# Substitutions in a minibinder against a Fusobacterium antitoxin

The target was the ribbon-helix-helix antitoxin component of a Fusobacterium toxin-antitoxin system.

Target sequence: MEKNELFEMIMYHLMEEALKEEEKEIEEIFGELNEEQTLYLSDLRKKYFGLGMDIYVSVLNFSKYFRKMAGDVQ

Starting binder: MHREKLLSLVKRAVERAVETGSPSAYLEAIAAIYAGGMLEALYVLAETIEDPEKKKRVLEKLDKKEEKIIEIFEEVLNQ

Modelled complex:
């Protein structure tokens, strides 16, 4: 699973204008970020998106297991 | 700011995607994962702020952003 690649696909192709608005909102909240903060935020965004996707995949696999068990037991 | 609200948002969106299986529900789940992850990243960045008055203002703005995100997804998920 390439979580960073999926993250970049979403950011690059689907959300160009939303990305500009998001960057404006971040500047409104934090002020202008320096380079260290910008790189750190980039890493954090990838980390927490990846964690969210891991949870999502686990829920999907668990749902398949429940459907199989319910069908087998009924 | 409580991680419980973030996890609840993501969990509800994922559960709806699993239950309905529609393409739009999957996209909503991915959007919720993105929004929740981004919000968490912003809170973590805010913890690096050394100026306590600036940190307080940033955290207050992030709290408002979280409330708006929750309202948006509650509206979407109750449709």
């Amino acid at each position: 699973m390439e979580k960073n690649e999926l993250f970049e696909m979403i950011m690059y192709h689907l959300m160009e204008e939303a990305l500009k608005e998001e960057e404006k909102e971040i500047e409104e909240i934090f002020g202008e970020l320096n380079e260290e903060q910008t790189l750190y935020l980039s890493d954090l965004r990838k980390k927490y998106f990846g964690l969210g996707m891991d949870i999502y995949v686990s829920v999907l696999n668990f749902s398949k297991y429940f459907r199989k068990m319910a069908g087998d037991v009924q | 700011m409580h991680r419980e609200k973030l996890l609840s948002l993501v969990k509800r969106a994922v559960e709806r995607a699993v239950e309905t299986g529609s393409p739009s529900a999957y996209l909503e789940a991915i959007a919720a994962i993105y929004a929740g992850g981004m919000l968490e990243a912003l809170y973590v960045l805010a913890e690096t702020i050394e100026d306590p008055e600036k940190k307080k203002r940033v955290l207050e703005k992030l709290d408002k952003k979280e409330e708006k995100i929750i309202e948006i997804f509650e509206e979407v998920l109750n449709q």

All structures and binding changes here were computed predictions, not measurements.

## Step 1: V14->M/E40->L/V44->E

With V14->M/E40->L/V44->E, predicted affinity improved, and this design became the incumbent. On helix 1, M14 kept target Y56 and exchanged V59 for I55. On helix 2, L40 offered target Y48 a nonpolar neighbor in place of an acid, while E44 kept valine's contacts with target L44 and Y48 and added a hydrogen bond to Y48. Any of the three could have helped.

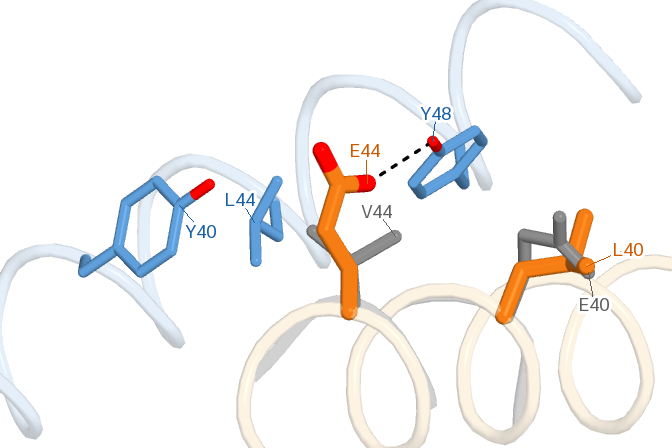
V44->E and E40->L near target Y40, L44 and Y48, with old side chains gray, new ones orange and target residues blue. These views use one predicted model apiece and draw its polar contacts as dashes; the description keeps to bonds found in a majority of the models.

## Step 2: Y26->W/Y34->H/A41->G/E44->H

Checked in silico, Y26->W/Y34->H/A41->G/E44->H looked like a large downgrade. The pose shifted, and W26 met target I55, Y56 and V59 instead of L60. H34 still hydrogen-bonded to target E22 but lost R45 and F49, H44 lost the bond to target Y48, and G41 gave up alanine's packing. These simultaneous changes along helix 2 left no single culprit.

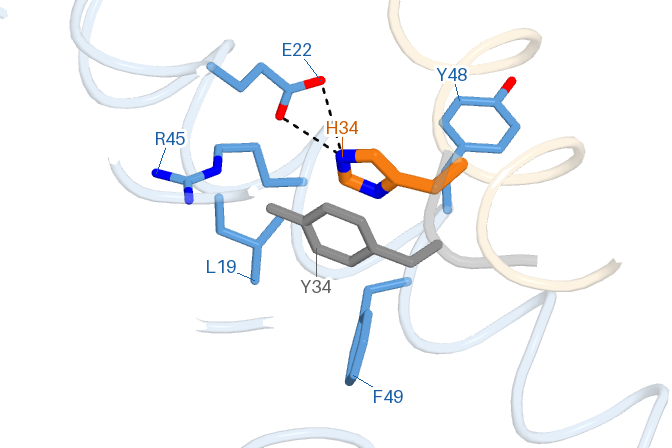
Y34->H beside target L19, E22, R45 and F49.

## Step 3: K11->F

K11->F in helix 1 favored predicted binding and was carried forward. Lysine had made no steady target contact, and phenylalanine only grazed target I55. A nonpolar ring may have suited this hydrophobic edge, though so little contact hardly explained the gain.

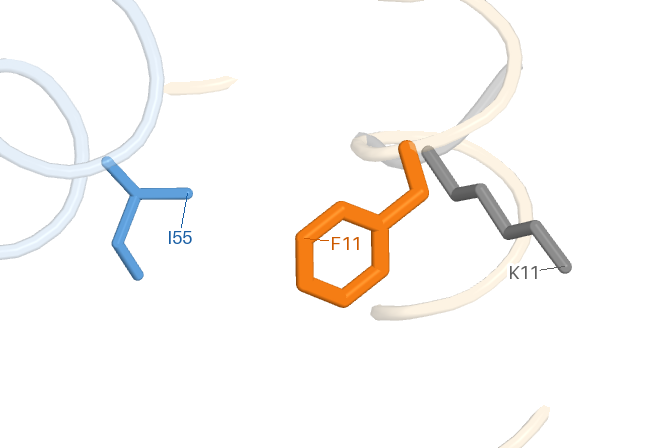
K11->F near target I55.

## Step 4: L42->Y

In the L42->Y variant, the binder's modelled hold was essentially unchanged, so the incumbent stayed. Tyrosine kept leucine's contacts with target I26, F30 and L41, reached I29 and hydrogen-bonded to E25. Binder A46 and I49 lost target F30, however, and M38 lost target E22, perhaps cancelling the benefit.

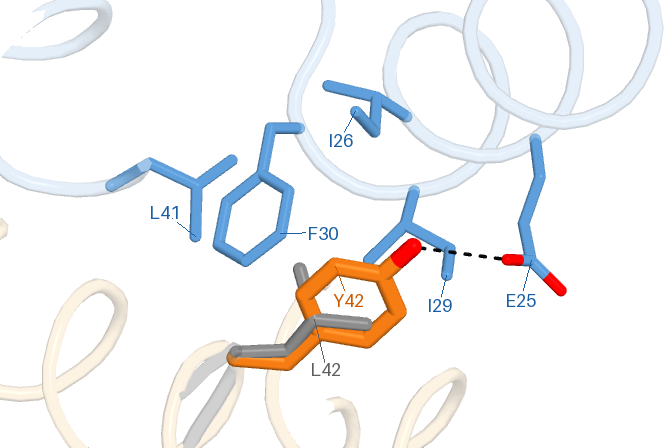
L42->Y among target E25, I26, I29, F30 and L41.

## Step 5: A25->S/Y26->E/L42->Y/I69->L

After A25->S/Y26->E/L42->Y/I69->L, computed affinity rose, giving a new incumbent. Y42 again bonded to target E25. S25 and L69 made no steady target contact, and E26 merely brushed target Y56, losing a backbone hydrogen bond. On helix 1, F11 gained target V59, and V18 traded S63 for V59 and L60. Since L42->Y alone had been neutral, the gain probably needed at least one of its companions.

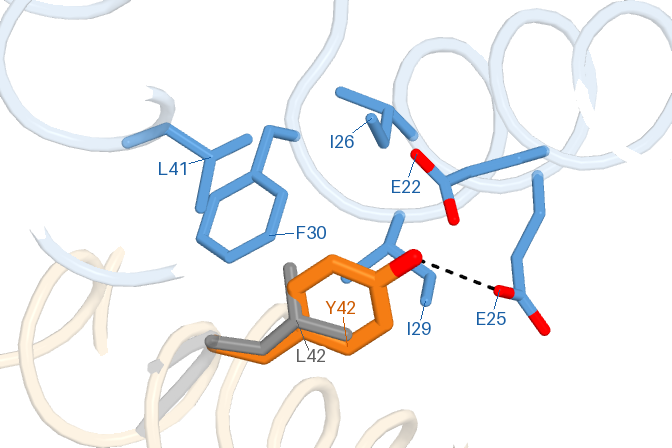
L42->Y with target E22, E25, I26, I29, F30 and L41.

## Step 6: V18->I/E26->L/Y34->W/E44->T

V18->I/E26->L/Y34->W/E44->T looked far worse in the prediction, although I18 and L26 both rested against target Y56. W34, lacking tyrosine's hydroxyl, lost the hydrogen bond to target E22. The shorter, uncharged T44 kept its bond to target Y48 but lost the incumbent's bond to Y40 and salt bridge with K47. The added nonpolar contact may not have repaid these polar losses.

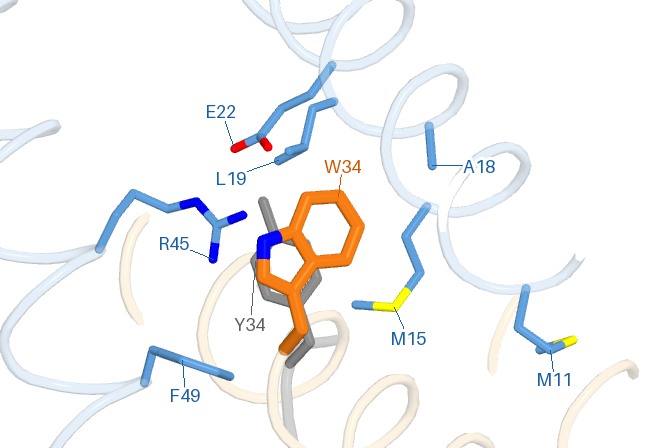
Y34->W among target A18, L19, E22, R45 and F49.

## Step 7: L45->R

L45->R in helix 2 disfavored predicted binding. Leucine had nestled among target F30, L33, Q37 and L41; arginine kept F30 and L41 and reached Y40, but lost the other two. It formed no salt bridge, so the likely cost was an unpartnered charge in a largely hydrophobic patch.

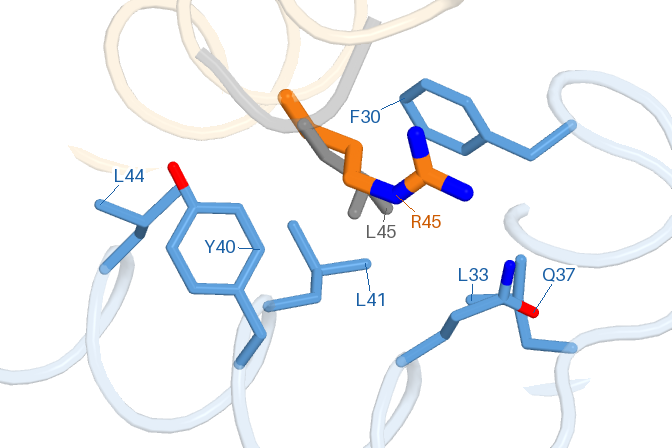
L45->R among target F30, L33, Q37, Y40 and L41.

## Step 8: M38->N/Y42->F/L45->V/V58->T

The M38->N/Y42->F/L45->V/V58->T variant had a weaker predicted hold, despite new hydrogen bonds from N38 to target E22 and R45. F42 could not bond to target E25, and the smaller V45 exchanged target Q37 for Y40. On helix 3, T58 brought a polar hydroxyl near target I29 and F30. Poorer matching to this patch was plausible, but no substitution was isolated.

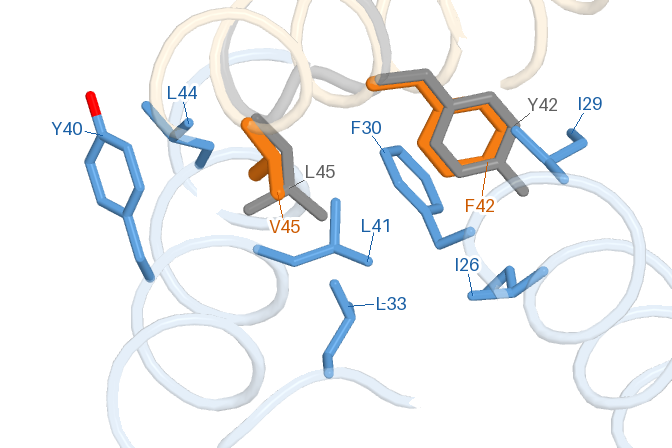
Y42->F and L45->V against target I26, I29, F30, L33 and L41.

## Step 9: E26->K/A41->V/A46->P

With E26->K/A41->V/A46->P, predicted affinity fell sharply, and the binder could not be placed reliably. Previously, A41 had sat against target L44, while E26 and A46 had skimmed target Y56 and F30, respectively. Proline may have disrupted helix 2, or valine may have crowded the interface, but there were no dependable contacts to check.

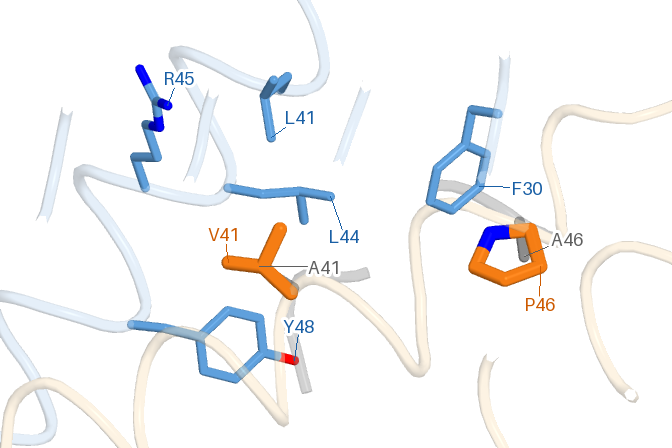
A41->V and A46->P with target F30, L41, L44, R45 and Y48.

## Step 10: F11->L

In silico, F11->L looked like a wash, and phenylalanine stayed. Leucine made only glancing contact with target V59, where the ring had rested. Together with step 3, this suggested that nonpolar character mattered more here than aromaticity.

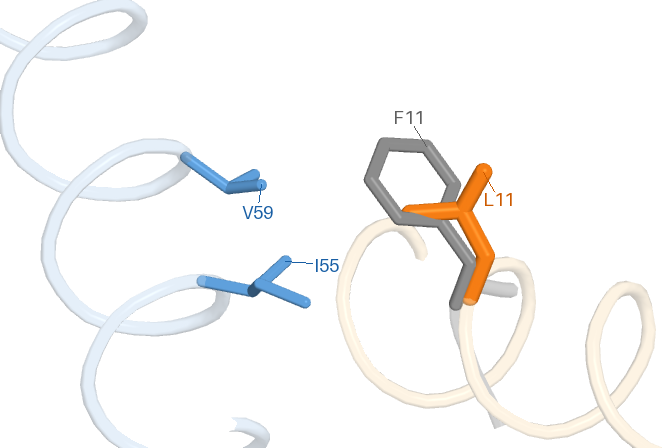
F11->L near target I55 and V59.

## Step 11: M14->L/V18->A/K54->M

M14->L/V18->A/K54->M worked against predicted binding. L14 added target V59 to methionine's contacts, while the smaller A18 lost it and kept only L60. On helix 3, M54 could not replace lysine's hydrogen bond to the backbone of target F30. Binder I30 also lost target F49 and M53, so the cost may have been spread across the interface.

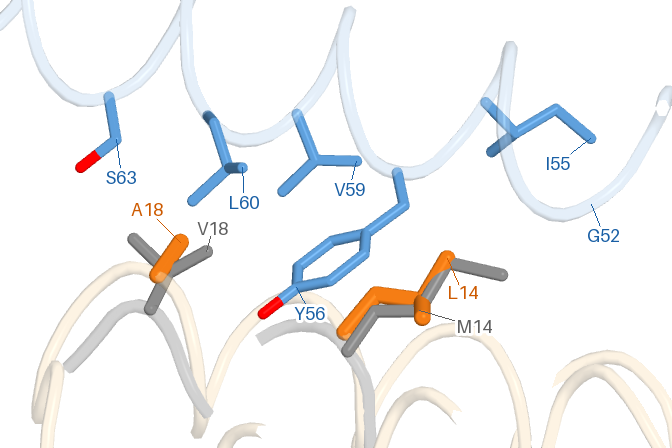
M14->L and V18->A facing target I55, Y56, V59 and L60.

## Step 12: V76->I

The V76->I variant held the target about as well in the prediction and was not retained. Neither side chain at this helix 3 position made steady target contact, so an extra methylene presumably mattered little.

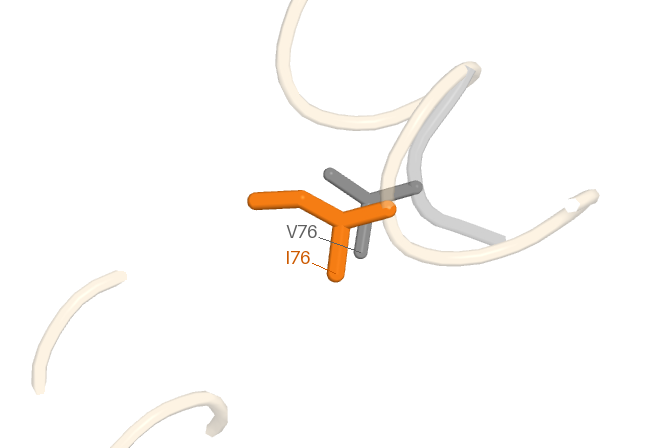
V76->I, with no target residue near enough to draw.

## Step 13: V18->N/I30->Y/G37->M

For V18->N/I30->Y/G37->M, computed affinity dropped steeply. N18 gave up target V59 and hydrogen-bonded to S63. Y30 kept isoleucine's partners, target F49 and M53, and M37 reached target Y48 and G52 where glycine had made little contact. Binder I33, Y34 and Y42 each lost a contact, hinting that the added bulk disturbed the seating of helix 2.

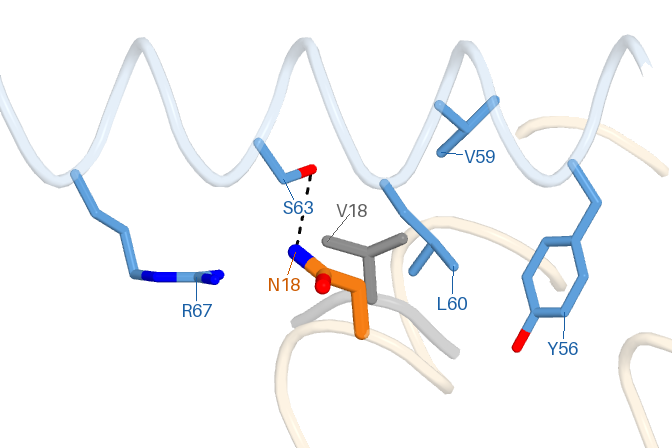
V18->N near target V59, L60 and S63.

## Step 14: V18->H/I30->V/Y34->R

Modelling marked V18->H/I30->V/Y34->R as a downgrade. H18, like N18, traded target V59 for a bond to S63, while V30 kept target F49 and M53. R34 formed a salt bridge with target E22 but lost target R45. Tyrosine may have suited this site because it could both bond to the acid and lie against that arginine, though the other substitutions clouded the comparison.

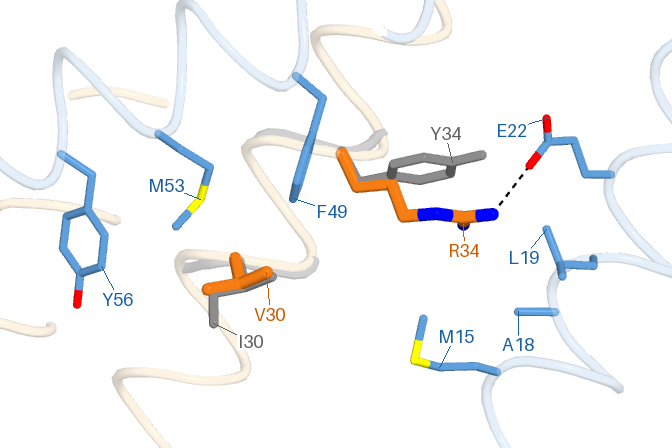
Y34->R and I30->V near target E22, F49 and M53.

## Step 15: M14->I/Y42->T/V58->F

M14->I/Y42->T/V58->F strongly disfavored predicted binding. I14 swapped target I55 for V59. The small T42 lost target E25, I29, F30 and L41, keeping I26 and bonding to E22, while binder Y34 lost its own bond to E22. F58 added target I26, but perhaps could not make up for the space tyrosine had vacated.

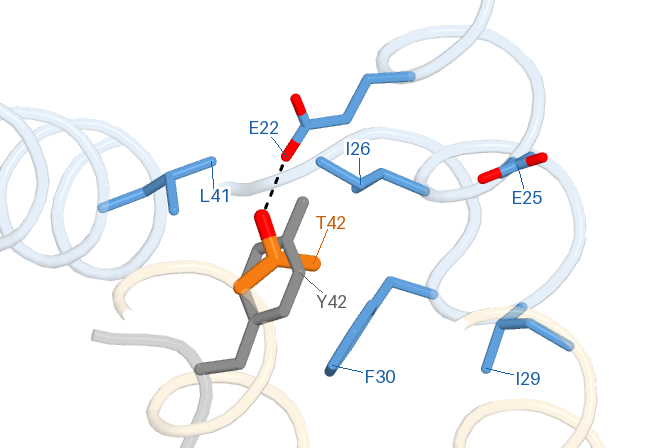
Y42->T among target E22, E25, I26, I29, F30 and L41.

## Step 16: A17->M

In the A17->M variant, the computed hold was far weaker. Methionine kept alanine's contact with target Y56 and added L60, yet binder F11 and V18 both lost target V59, and binder I30 lost F49. The longer side chain probably wedged helix 1 out of its close fit.

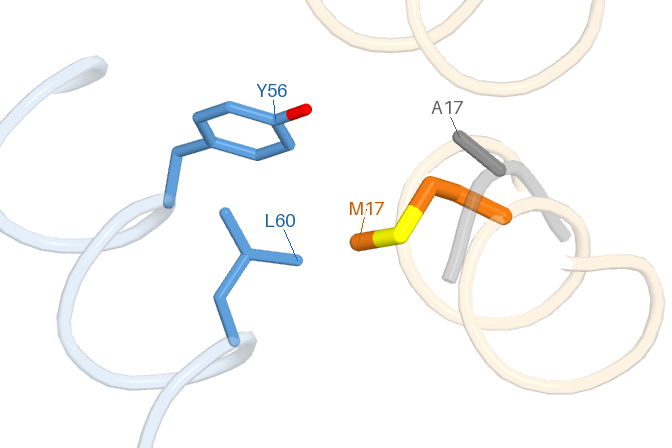
A17->M beside target Y56 and L60.

## Step 17: A29->M

With A29->M, predicted affinity was maintained, and the incumbent stood. Methionine on helix 2 met target Y56, as alanine had. Binder M14 gained target G52, while binder A17 and I33 lost Y56 and I30 lost M53. The extra bulk seemed to be accommodated without benefit.

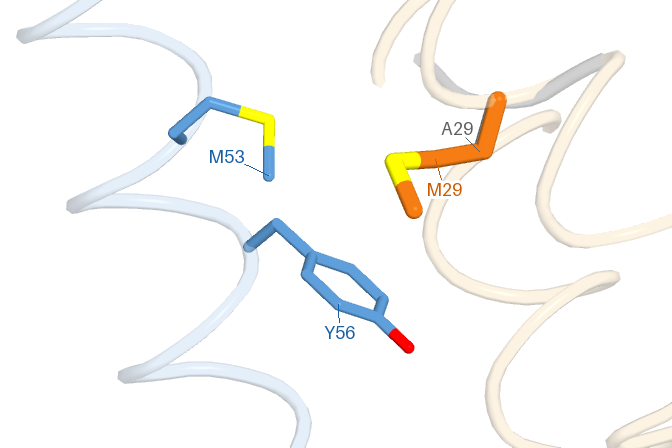
A29->M beside target M53 and Y56.

## The resulting design

The best design was the incumbent from step 5, carrying K11->F/V14->M/A25->S/Y26->E/E40->L/L42->Y/V44->E/I69->L. Its interface was modelled confidently, and its predicted binding was far better than the start's.

Final binder: MHREKLLSLVFRAMERAVETGSPSSELEAIAAIYAGGMLLAYYELAETIEDPEKKKRVLEKLDKKEEKLIEIFEEVLNQ

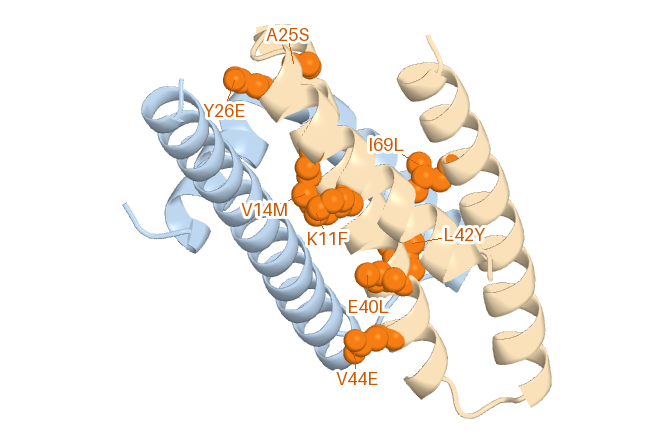
The final complex, with the target pale blue, the binder pale orange and side chains that differ from the start as orange spheres.

## What this target wants from a binder

The predictions favored nonpolar cover for two target patches. The first, from F49 to L60 and centered on Y56, was met by binder F11, M14, A17, V18, A29, I30 and I33. Single substitutions supported a small residue at 17 and phenylalanine or leucine at 11. The second, comprising target I26, I29, F30, L33 and L41, was met by binder Y42, L45, I49, V58 and L62. Leucine outperformed arginine at 45, and leucine and tyrosine did about equally well at 42.

Between and around these patches, the favored design paired binder Y34 with target E22, and binder E44 with target Y40, Y48 and K47, with L40 also against Y48. Binder K54 and K61 bonded to the target backbone, and K65 formed a salt bridge with target E25. Every variant replacing Y34, E44 or V18 fared worse, though always with other substitutions present.

The predictions argued most directly against bulk at binder 17 and a positive charge at 45. More tentatively, they disfavored polar residues at 18, a small residue at 42, and proline or extra bulk at the closely fitted positions 37, 41 and 46 of helix 2.